Engineer: The most striking feature of this site is an arginine on the target that faces a cluster of acidic side chains on the binder. The target is a Sel1 repeat protein from Nitrospira, and the binder is an 80-residue miniprotein. Everything we discuss, structures and binding effects alike, is computed; nothing here has been measured.
Target sequence: MPPPAPPQEYASVAKHAVESPAPSSNPDIRLAEQGDAFAQYRLGRFYAKQDGLEAPESVHWYRKAFDGLRRLAEDGNGEAMHVLGVMYAFGRGVPKDKDQARRWLTQATEHEVTAARHVLVSLGNRPTATVVRDPQAFASH
Starting binder, our first parent sequence: SDEEIAERAERLAEAVAEGTPTPGEREEVGRFMDEYRRFTARLDRALIEGRPLESLSPELRERLHEFDSFEDILEDYLRQ

Predicted starting complex, target first:
């Protein structure tokens, strides 16, 4: 199995680290090329942080991730529901869409992905009830 | 430790998401975010370079996407 060459921009971040002590392959690049939607999402996020949300590599990997995550979520994968919901909530690789985000994040919580509830509530759509976490008294705890 | 950082991020993200955090909690988020950003940057680099995440327990390794979500929640909060 041939070791994949890292992309040029990817290598420029870690090129000297890759020379000897680095692993023989980059798992996220390798996994993403094999179709792992979670690795594709992580690569998209990496490039967005490094080069901006509209960088070609970020758009490329986010788009691939979205397709795979949607399939996994439709098949009942709670972690995929979570990430897909985050993508809609923050506009990662797709236009921001609060209704889609709410729908997928709610399903993720039903599949015991509790972190999805934090994102769902942060949208201001905690079953649409605002409430109560009133810490008006800083010493309330 | 990385486990303590992850647990603190989860607690703060929950508090922020579920209501109006106290002034003390708002200050804690502000003081914590640099440490958390460094934590997530270490994870990102390890994943990109293909290193095992050996400093994390197996449980924490399964929660990597949650760490990104906590970061997003807390960053969004700090912008308010």
């Amino acid at each position: 199995m041939p070791p994949p060459a890292p992309p040029q921009e990817y290598a420029s971040v870690a090129k000297h680290a890759v020379e000897s002590p680095a692993p023989s392959s980059n798992p996220d690049i390798r996994l993403a090329e094999q179709g792992d939607a979670f690795a594709q999402y992580r690569l998209g996020r990496f490039y967005a942080k490094q080069d901006g949300l509209e960088a070609p590599e970020s758009v490329h990997w986010y788009r691939k991730a979205f397709d795979g995550l949607r399939r996994l979520a439709e098949d009942g994968n709670g972690e995929a529901m979570h990430v897909l919901g985050v993508m809609y909530a923050f506009g990662r690789g797709v236009p921001k869409d609060k209704d889609q985000a709410r729908r997928w994040l709610t399903q993720a919580t039903e599949h015991e992905v509790t972190a999805a509830r934090h994102v769902l509530v942060s949208l201001g759509n905690r079953p649409t009830a605002t409430v109560v976490r009133d810490p008006q008294a800083f010493a309330s705890h | 430790s990385d486990e303590e950082i992850a647990e603190r991020a989860e607690r703060l993200a929950e508090a922020v998401a579920e209501g109006t955090p106290t002034p003390g909690e708002r200050e804690e988020v502000g003081r914590f975010m640099d440490e958390y950003r460094r934590f997530t940057a270490r994870l990102d680099r390890a994943l990109i370079e293909g290193r095992p995440l050996e400093s994390l327990s197996p449980e924490l390794r399964e929660r990597l996407h949650e760490f990104d979500s906590f970061e997003d929640i807390l960053e969004d909060y700090l912008r308010q």
Which contacts matter around that arginine?

Analyst: It is the target's R45. In the starting model, D68, E71 and D72 on the binder's helix 3 all form salt bridges with it. E71 also pairs with the target's K49, and D72 with its R92. Further along helix 3, I73 packs on the target's H118, V119 and S122. Helix 2 contributes D44, which pairs with K49, and helix 1 contributes A17, which packs on H118 and S122.

Engineer: Take I73→L on helix 3. The isoleucine packs on the target's H118, V119 and S122, and leucine is just as greasy. What happens?

Analyst: Computed binding goes down sharply, so the parent sequence stays. The model finds no reliable placement for this mutant. Since oil-like character is kept, the likely problem is the different shape of the side chain.

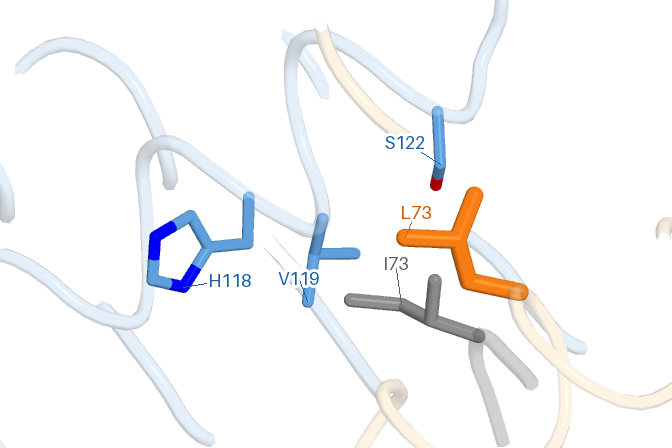
I73→L on the binder, with the old side chain in gray, the new one in orange and the target's H118, V119 and S122 in blue, laid onto the earlier pose. Each close-up shows one of several predicted models, with close polar atoms joined by dashes; the text follows the consensus of the predictions, so the two can differ.

Engineer: On helix 2, the change is R45→Y, in the binder's own R45 rather than the target's. That arginine has no steady contact with the target. Does the change matter?

Analyst: It is predicted to destabilize the complex strongly, and the parent sequence is kept. Again no dependable pose emerges. The contacts don't explain why, because the old residue has no steady partner to lose.

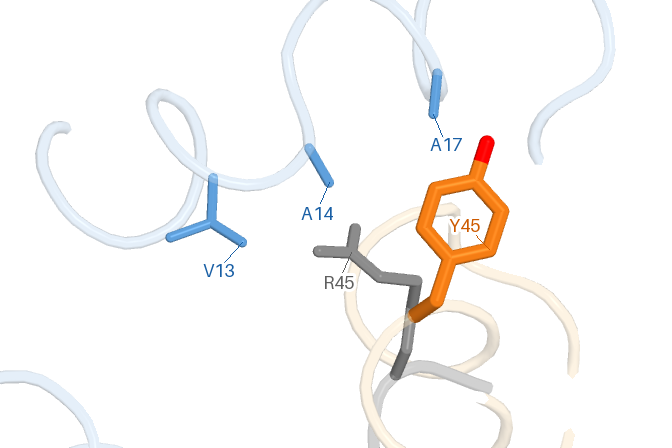
R45→Y on the binder, laid onto the earlier pose, with the target's V13, A14 and A17.

Engineer: Next is I48→G, also on helix 2. The isoleucine packs on the target's F46, and glycine has no side chain to replace it. How does this mutant compare?

Analyst: Predicted binding is essentially unchanged, and the parent sequence carries on without the change. The pose shifts: G48 lies lightly against the target's S25, N26 and P27, while the binder's D76 now packs on F90. Contact gained elsewhere may offset the lost packing.

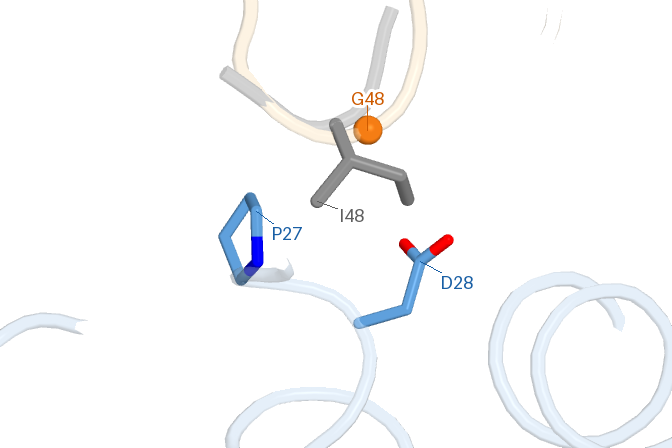
I48→G on the binder, with the old binder laid onto the new pose and the target's P27 and D28 shown.

Engineer: Back to the binder's R45, this time R45→Q. The arginine still lacks a steady target contact, and glutamine is polar but uncharged. What is the result?

Analyst: Computed binding stays about level, so the parent sequence is not replaced. Q45 only grazes the target's F46. The positive charge therefore seems dispensable here, which suggests that the tyrosine mutant suffers from something else, perhaps its bulky ring.

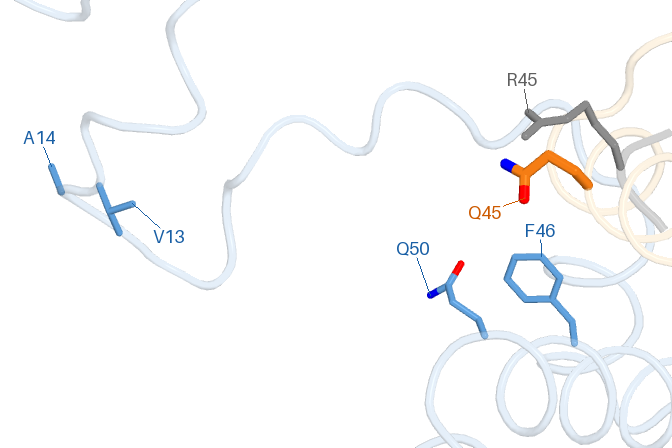
R45→Q on the binder, near the target's V13, A14, F46 and Q50.

Engineer: Consider E25→D on helix 2. It keeps the negative charge on a shorter side chain, and E25 has no steady contact with the target. Is there any effect?

Analyst: Yes, predicted binding is improved, and D25 enters the parent sequence. D25 itself still has no steady target contact. The pose shifts, though, and the binder's E66 now packs on the target's H118 and hydrogen-bonds to it. The benefit looks indirect, and the contacts don't show how the shorter side chain brings it about.

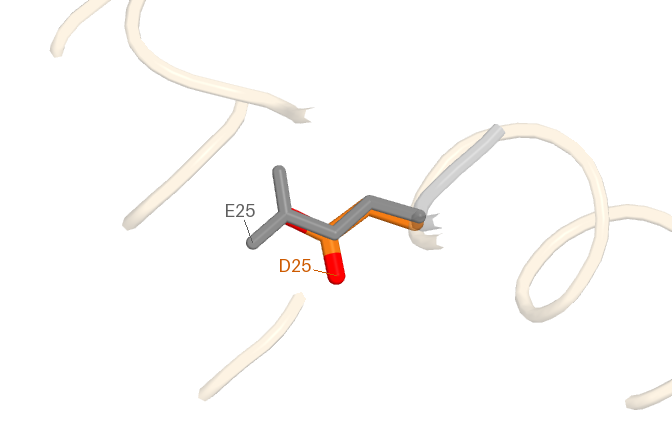
E25→D on the binder, with the old binder laid onto the new pose and no target residue close enough to be drawn.

Engineer: Now D68→K, right at the target's R45. The aspartate packs on that arginine, forms a salt bridge with it, and also hydrogen-bonds to it through its backbone. What does lysine do?

Analyst: The change is computed to be highly unfavorable, and D68 stays in the parent sequence. The model no longer settles on a trustworthy pose. Lysine puts a positive charge where the target is already positive, so repulsion probably replaces attraction.

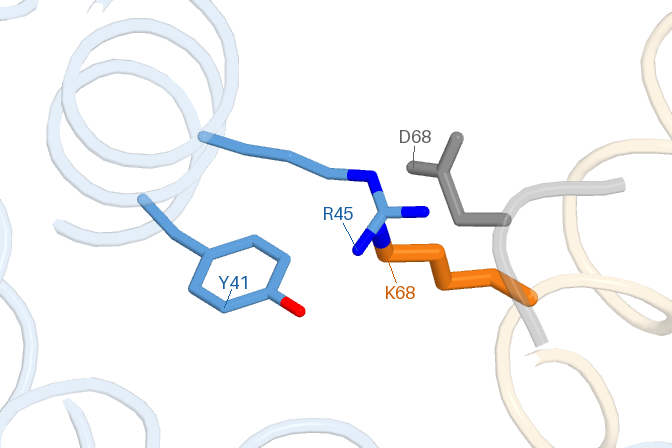
D68→K on the binder, laid onto the earlier pose, with the target's Y41 and R45.

Engineer: E62→N, also on helix 3, swaps a charged side chain for a neutral polar one. E62 makes no steady target contact in the parent sequence. Does the complex notice?

Analyst: It does: predicted binding is reduced, and E62 is retained. N62 makes no steady contact either, but the pose shifts and E66 loses its hydrogen bond to the target's H118. That loss may account for the drop, though the contacts don't show how position 62 causes it.

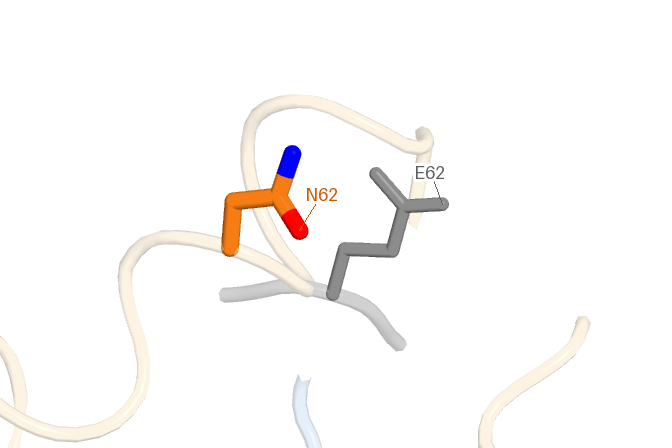
E62→N on the binder, with no target residue close enough to be drawn.

Engineer: On helix 1 there is E18→V. The glutamate only brushes the target's V121, and valine would offer that neighbor a greasy surface. Which way does it go?

Analyst: Neither way. Computed binding is unchanged within the resolution of the comparison, and the parent sequence keeps E18. The pose moves somewhat, yet V18 touches V121 as lightly as before, so the greasier side chain gains no real packing.

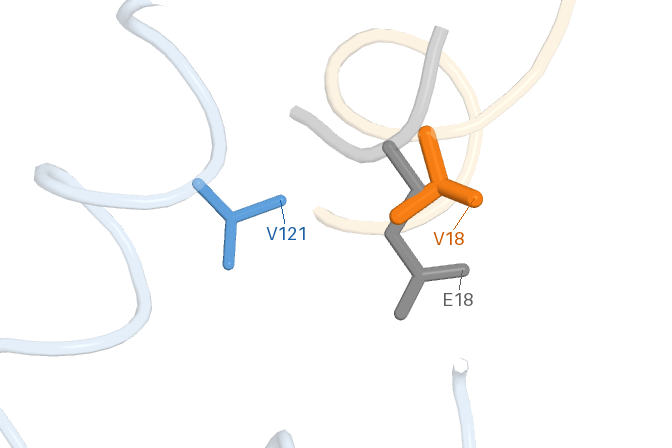
E18→V on the binder, with the old binder laid onto the new pose and the target's V121 shown.

Engineer: Then A41→E on helix 2. The alanine lightly touches the target's K49, and glutamate carries the opposite charge to that lysine. Does a salt bridge form?

Analyst: No. The mutant is predicted to destabilize the complex by a wide margin, and A41 stays. E41 has no steady target contact, and E66 loses both its packing on H118 and its hydrogen bond to it. A larger, charged side chain appears to be poorly tolerated here.

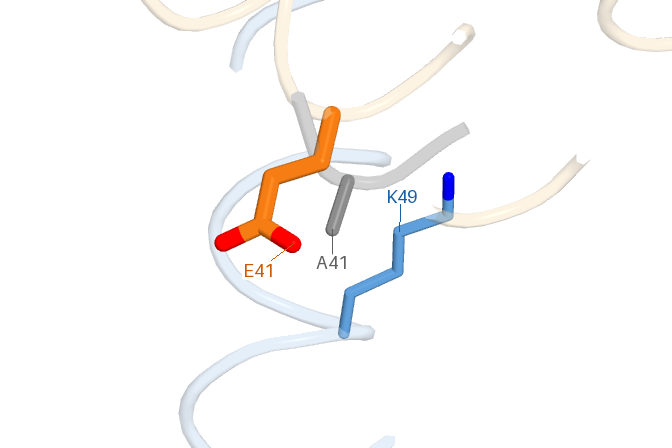
A41→E on the binder, near the target's K49.

Engineer: Position 73 comes up again with I73→T. In the current parent sequence the isoleucine packs on the target's H118 and S122. Threonine is also branched next to the backbone, but it is smaller and partly polar. Is that enough?

Analyst: Predicted binding falls heavily, and I73 remains. No credible pose is found. Losing greasy surface is the likely reason; with the leucine result, it suggests that this spot is sensitive to both greasiness and shape.

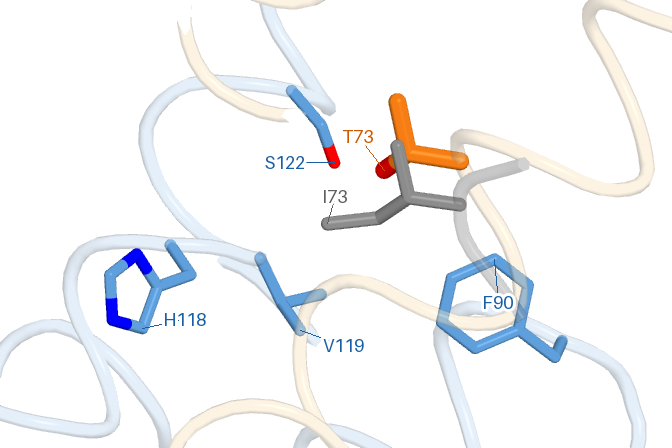
I73→T on the binder, laid onto the earlier pose, with the target's F90, H118, V119 and S122.

Engineer: For E18→R on helix 1, the charge is reversed at a residue that only grazes the target's V121. What changes?

Analyst: Very little: computed binding holds steady, and the parent sequence is left as it is. R18 lightly touches V121 and N125. Valine and arginine both leave the prediction flat, so this position seems to sit at the edge of the interface.

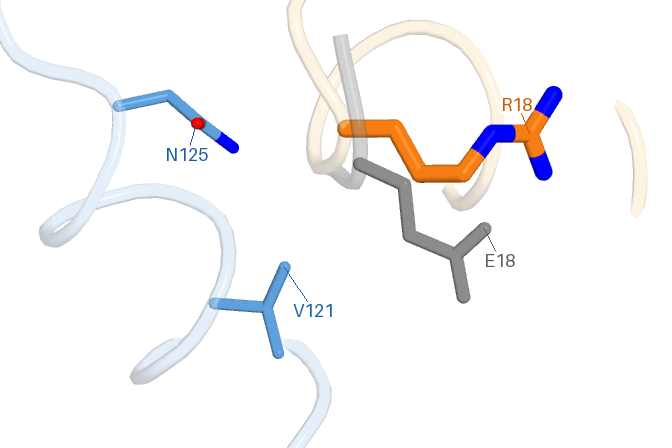
E18→R on the binder, near the target's V121 and N125.

Engineer: A41→K places a positive side chain where alanine lightly touches the target's K49. How does it compare with the glutamate mutant?

Analyst: It is likewise computed to be strongly unfavorable, so A41 is kept. K41 finds no steady contact. E18 gains packing on V121, but E66 again loses its packing and hydrogen bond at H118. Both charge signs fail, so the added size or polarity is a likelier culprit than the sign.

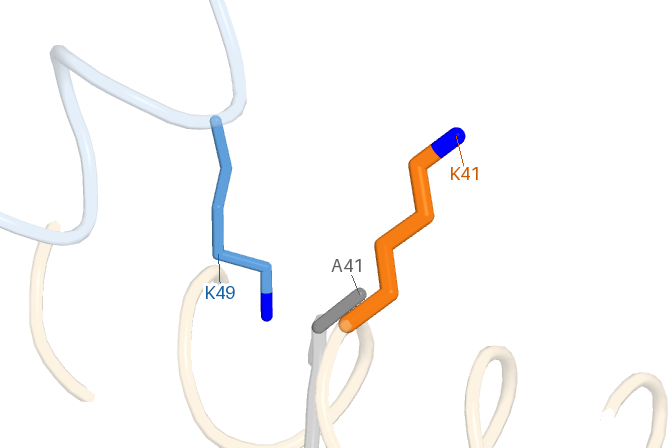
A41→K on the binder, near the target's K49.

Engineer: On helix 3, S69→H replaces a small side chain with a large ring. S69 lightly touches the target's H82 and V119. Is there room?

Analyst: Apparently not. Predicted binding is greatly reduced, and S69 stays in the parent sequence. The model gives no pose worth trusting, and the bulk of histidine is the probable reason.

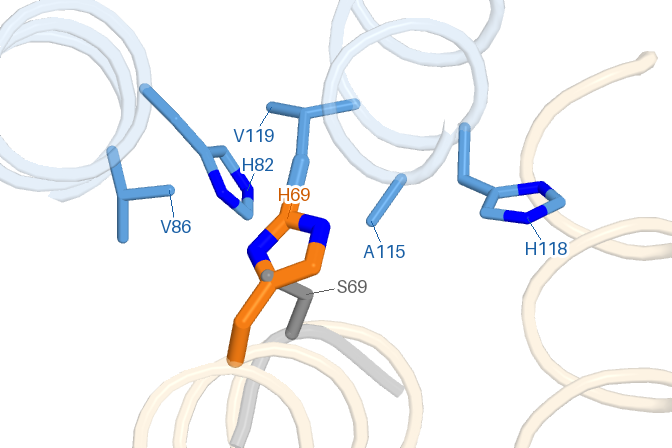
S69→H on the binder, with the target's H82, V86, A115, H118 and V119.

Engineer: H65→L is one helical turn before that serine. H65 has only light contact with the target's E79 and H82. What does a greasy side chain do there?

Analyst: It is predicted to stabilize the complex, and L65 joins D25 in the parent sequence. L65 packs on the target's H82 and V83. Leucine probably suits V83 better than the more polar histidine does.

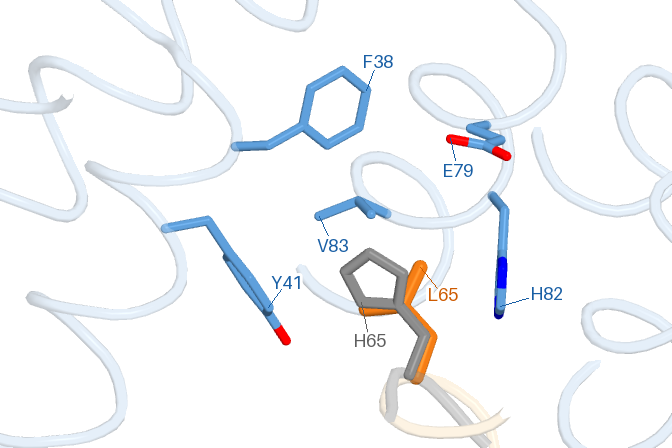
H65→L on the binder, with the target's F38, Y41, E79, H82 and V83.

Engineer: P21→Y lies in a loop, and P21 has no steady target contact. Can the loop take a tyrosine?

Analyst: Computed binding drops by a large amount, and P21 is retained. The pose shifts, and Y21 has no steady contact either. The contacts offer no explanation; losing proline's rigidity is one possibility.

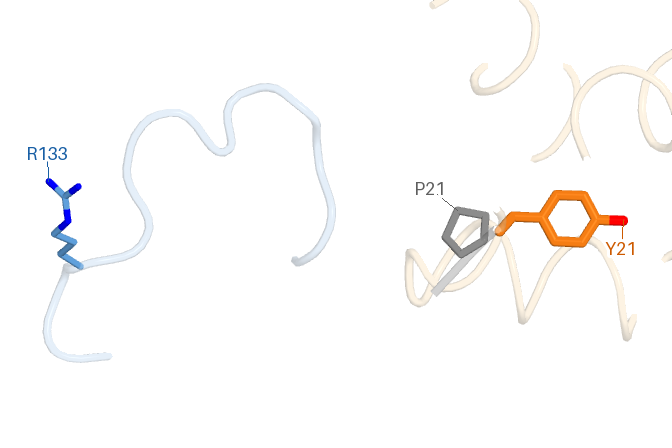
P21→Y on the binder, near the target's R133.

Engineer: E66→D tests the residue we keep mentioning. E66 packs on the target's A115 and H118 and hydrogen-bonds to H118. Aspartate keeps the charge but is shorter. Does it still serve?

Analyst: Not as well: the change is computed to be unfavorable, and E66 stays. D66 still packs on A115, but both contacts with H118 are gone. The shorter side chain probably falls short of the histidine.

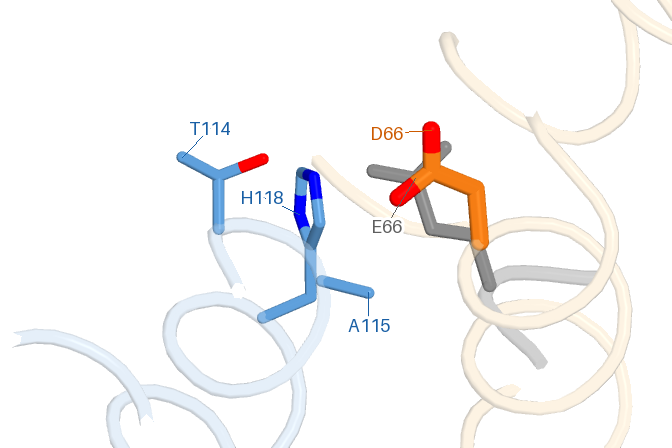
E66→D on the binder, with the target's T114, A115 and H118.

Engineer: D76→E, near the end of helix 3, goes the other way and lengthens an acid. D76 only skims the target's F90. What does the extra length bring?

Analyst: Computed binding goes up, and E76 is carried forward with D25 and L65. E76 forms a salt bridge with the target's K96. The longer side chain most likely brings the negative charge within reach of that lysine.

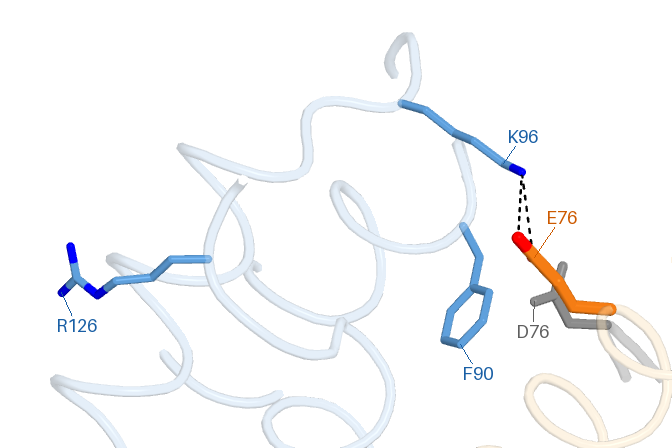
D76→E on the binder, with the target's F90, K96 and R126.

Engineer: And L53→F, in a loop? L53 has no steady target contact, and phenylalanine is larger and aromatic.

Analyst: Predicted binding is improved, and F53 enters the parent sequence. It packs on the target's F38 and E79. The larger aromatic surface probably lets it meet F38, which leucine does not steadily touch.

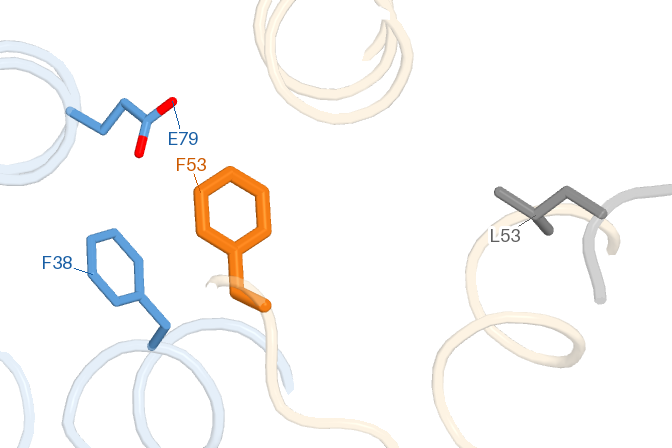
L53→F on the binder, with the old binder laid onto the new pose and the target's F38 and E79 shown.

Engineer: So which sequence comes out on top, and how does it differ from the start?

Analyst: The best design combines E25→D, H65→L, D76→E and L53→F. It is predicted to bind far better than the starting design, with a confidently modelled interface.
Final binder: SDEEIAERAERLAEAVAEGTPTPGDREEVGRFMDEYRRFTARLDRALIEGRPFESLSPELRERLLEFDSFEDILEEYLRQ

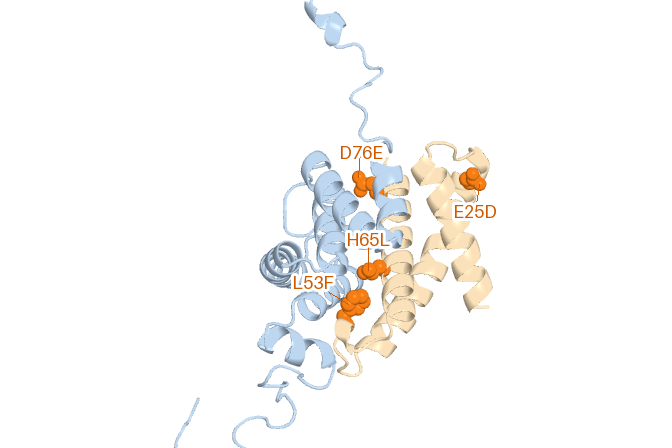
The whole final complex, with the target in pale blue, the binder in pale orange and the side chains that differ from the start as orange spheres.

Engineer: What does this target want from a binder?

Analyst: The predictions favor a helix that presents acids to the target's basic patch. In the final model, D68, E71 and D72 pair with R45, E71 also reaches K49, D72 reaches R92, and E76 reaches K96. Of these, only 68 and 76 were varied: a positive charge at 68 is strongly disfavored, and glutamate is preferred to aspartate at 76.

Beside that patch, position 73 favors isoleucine over both leucine and threonine, against H118 and S122. Position 66 favors glutamate, long enough to reach H118. Position 65 favors greasy leucine near H82, and position 53 favors aromatic phenylalanine against F38.

Small residues are the safer choice at 41 and 69, where the larger side chains tried are strongly disfavored. Position 18 tolerates varied chemistry, while the binder's own position 45 accepts glutamine but not tyrosine. Positions 21, 25 and 62 show that residues without steady target contact can still matter, for reasons the contacts leave open.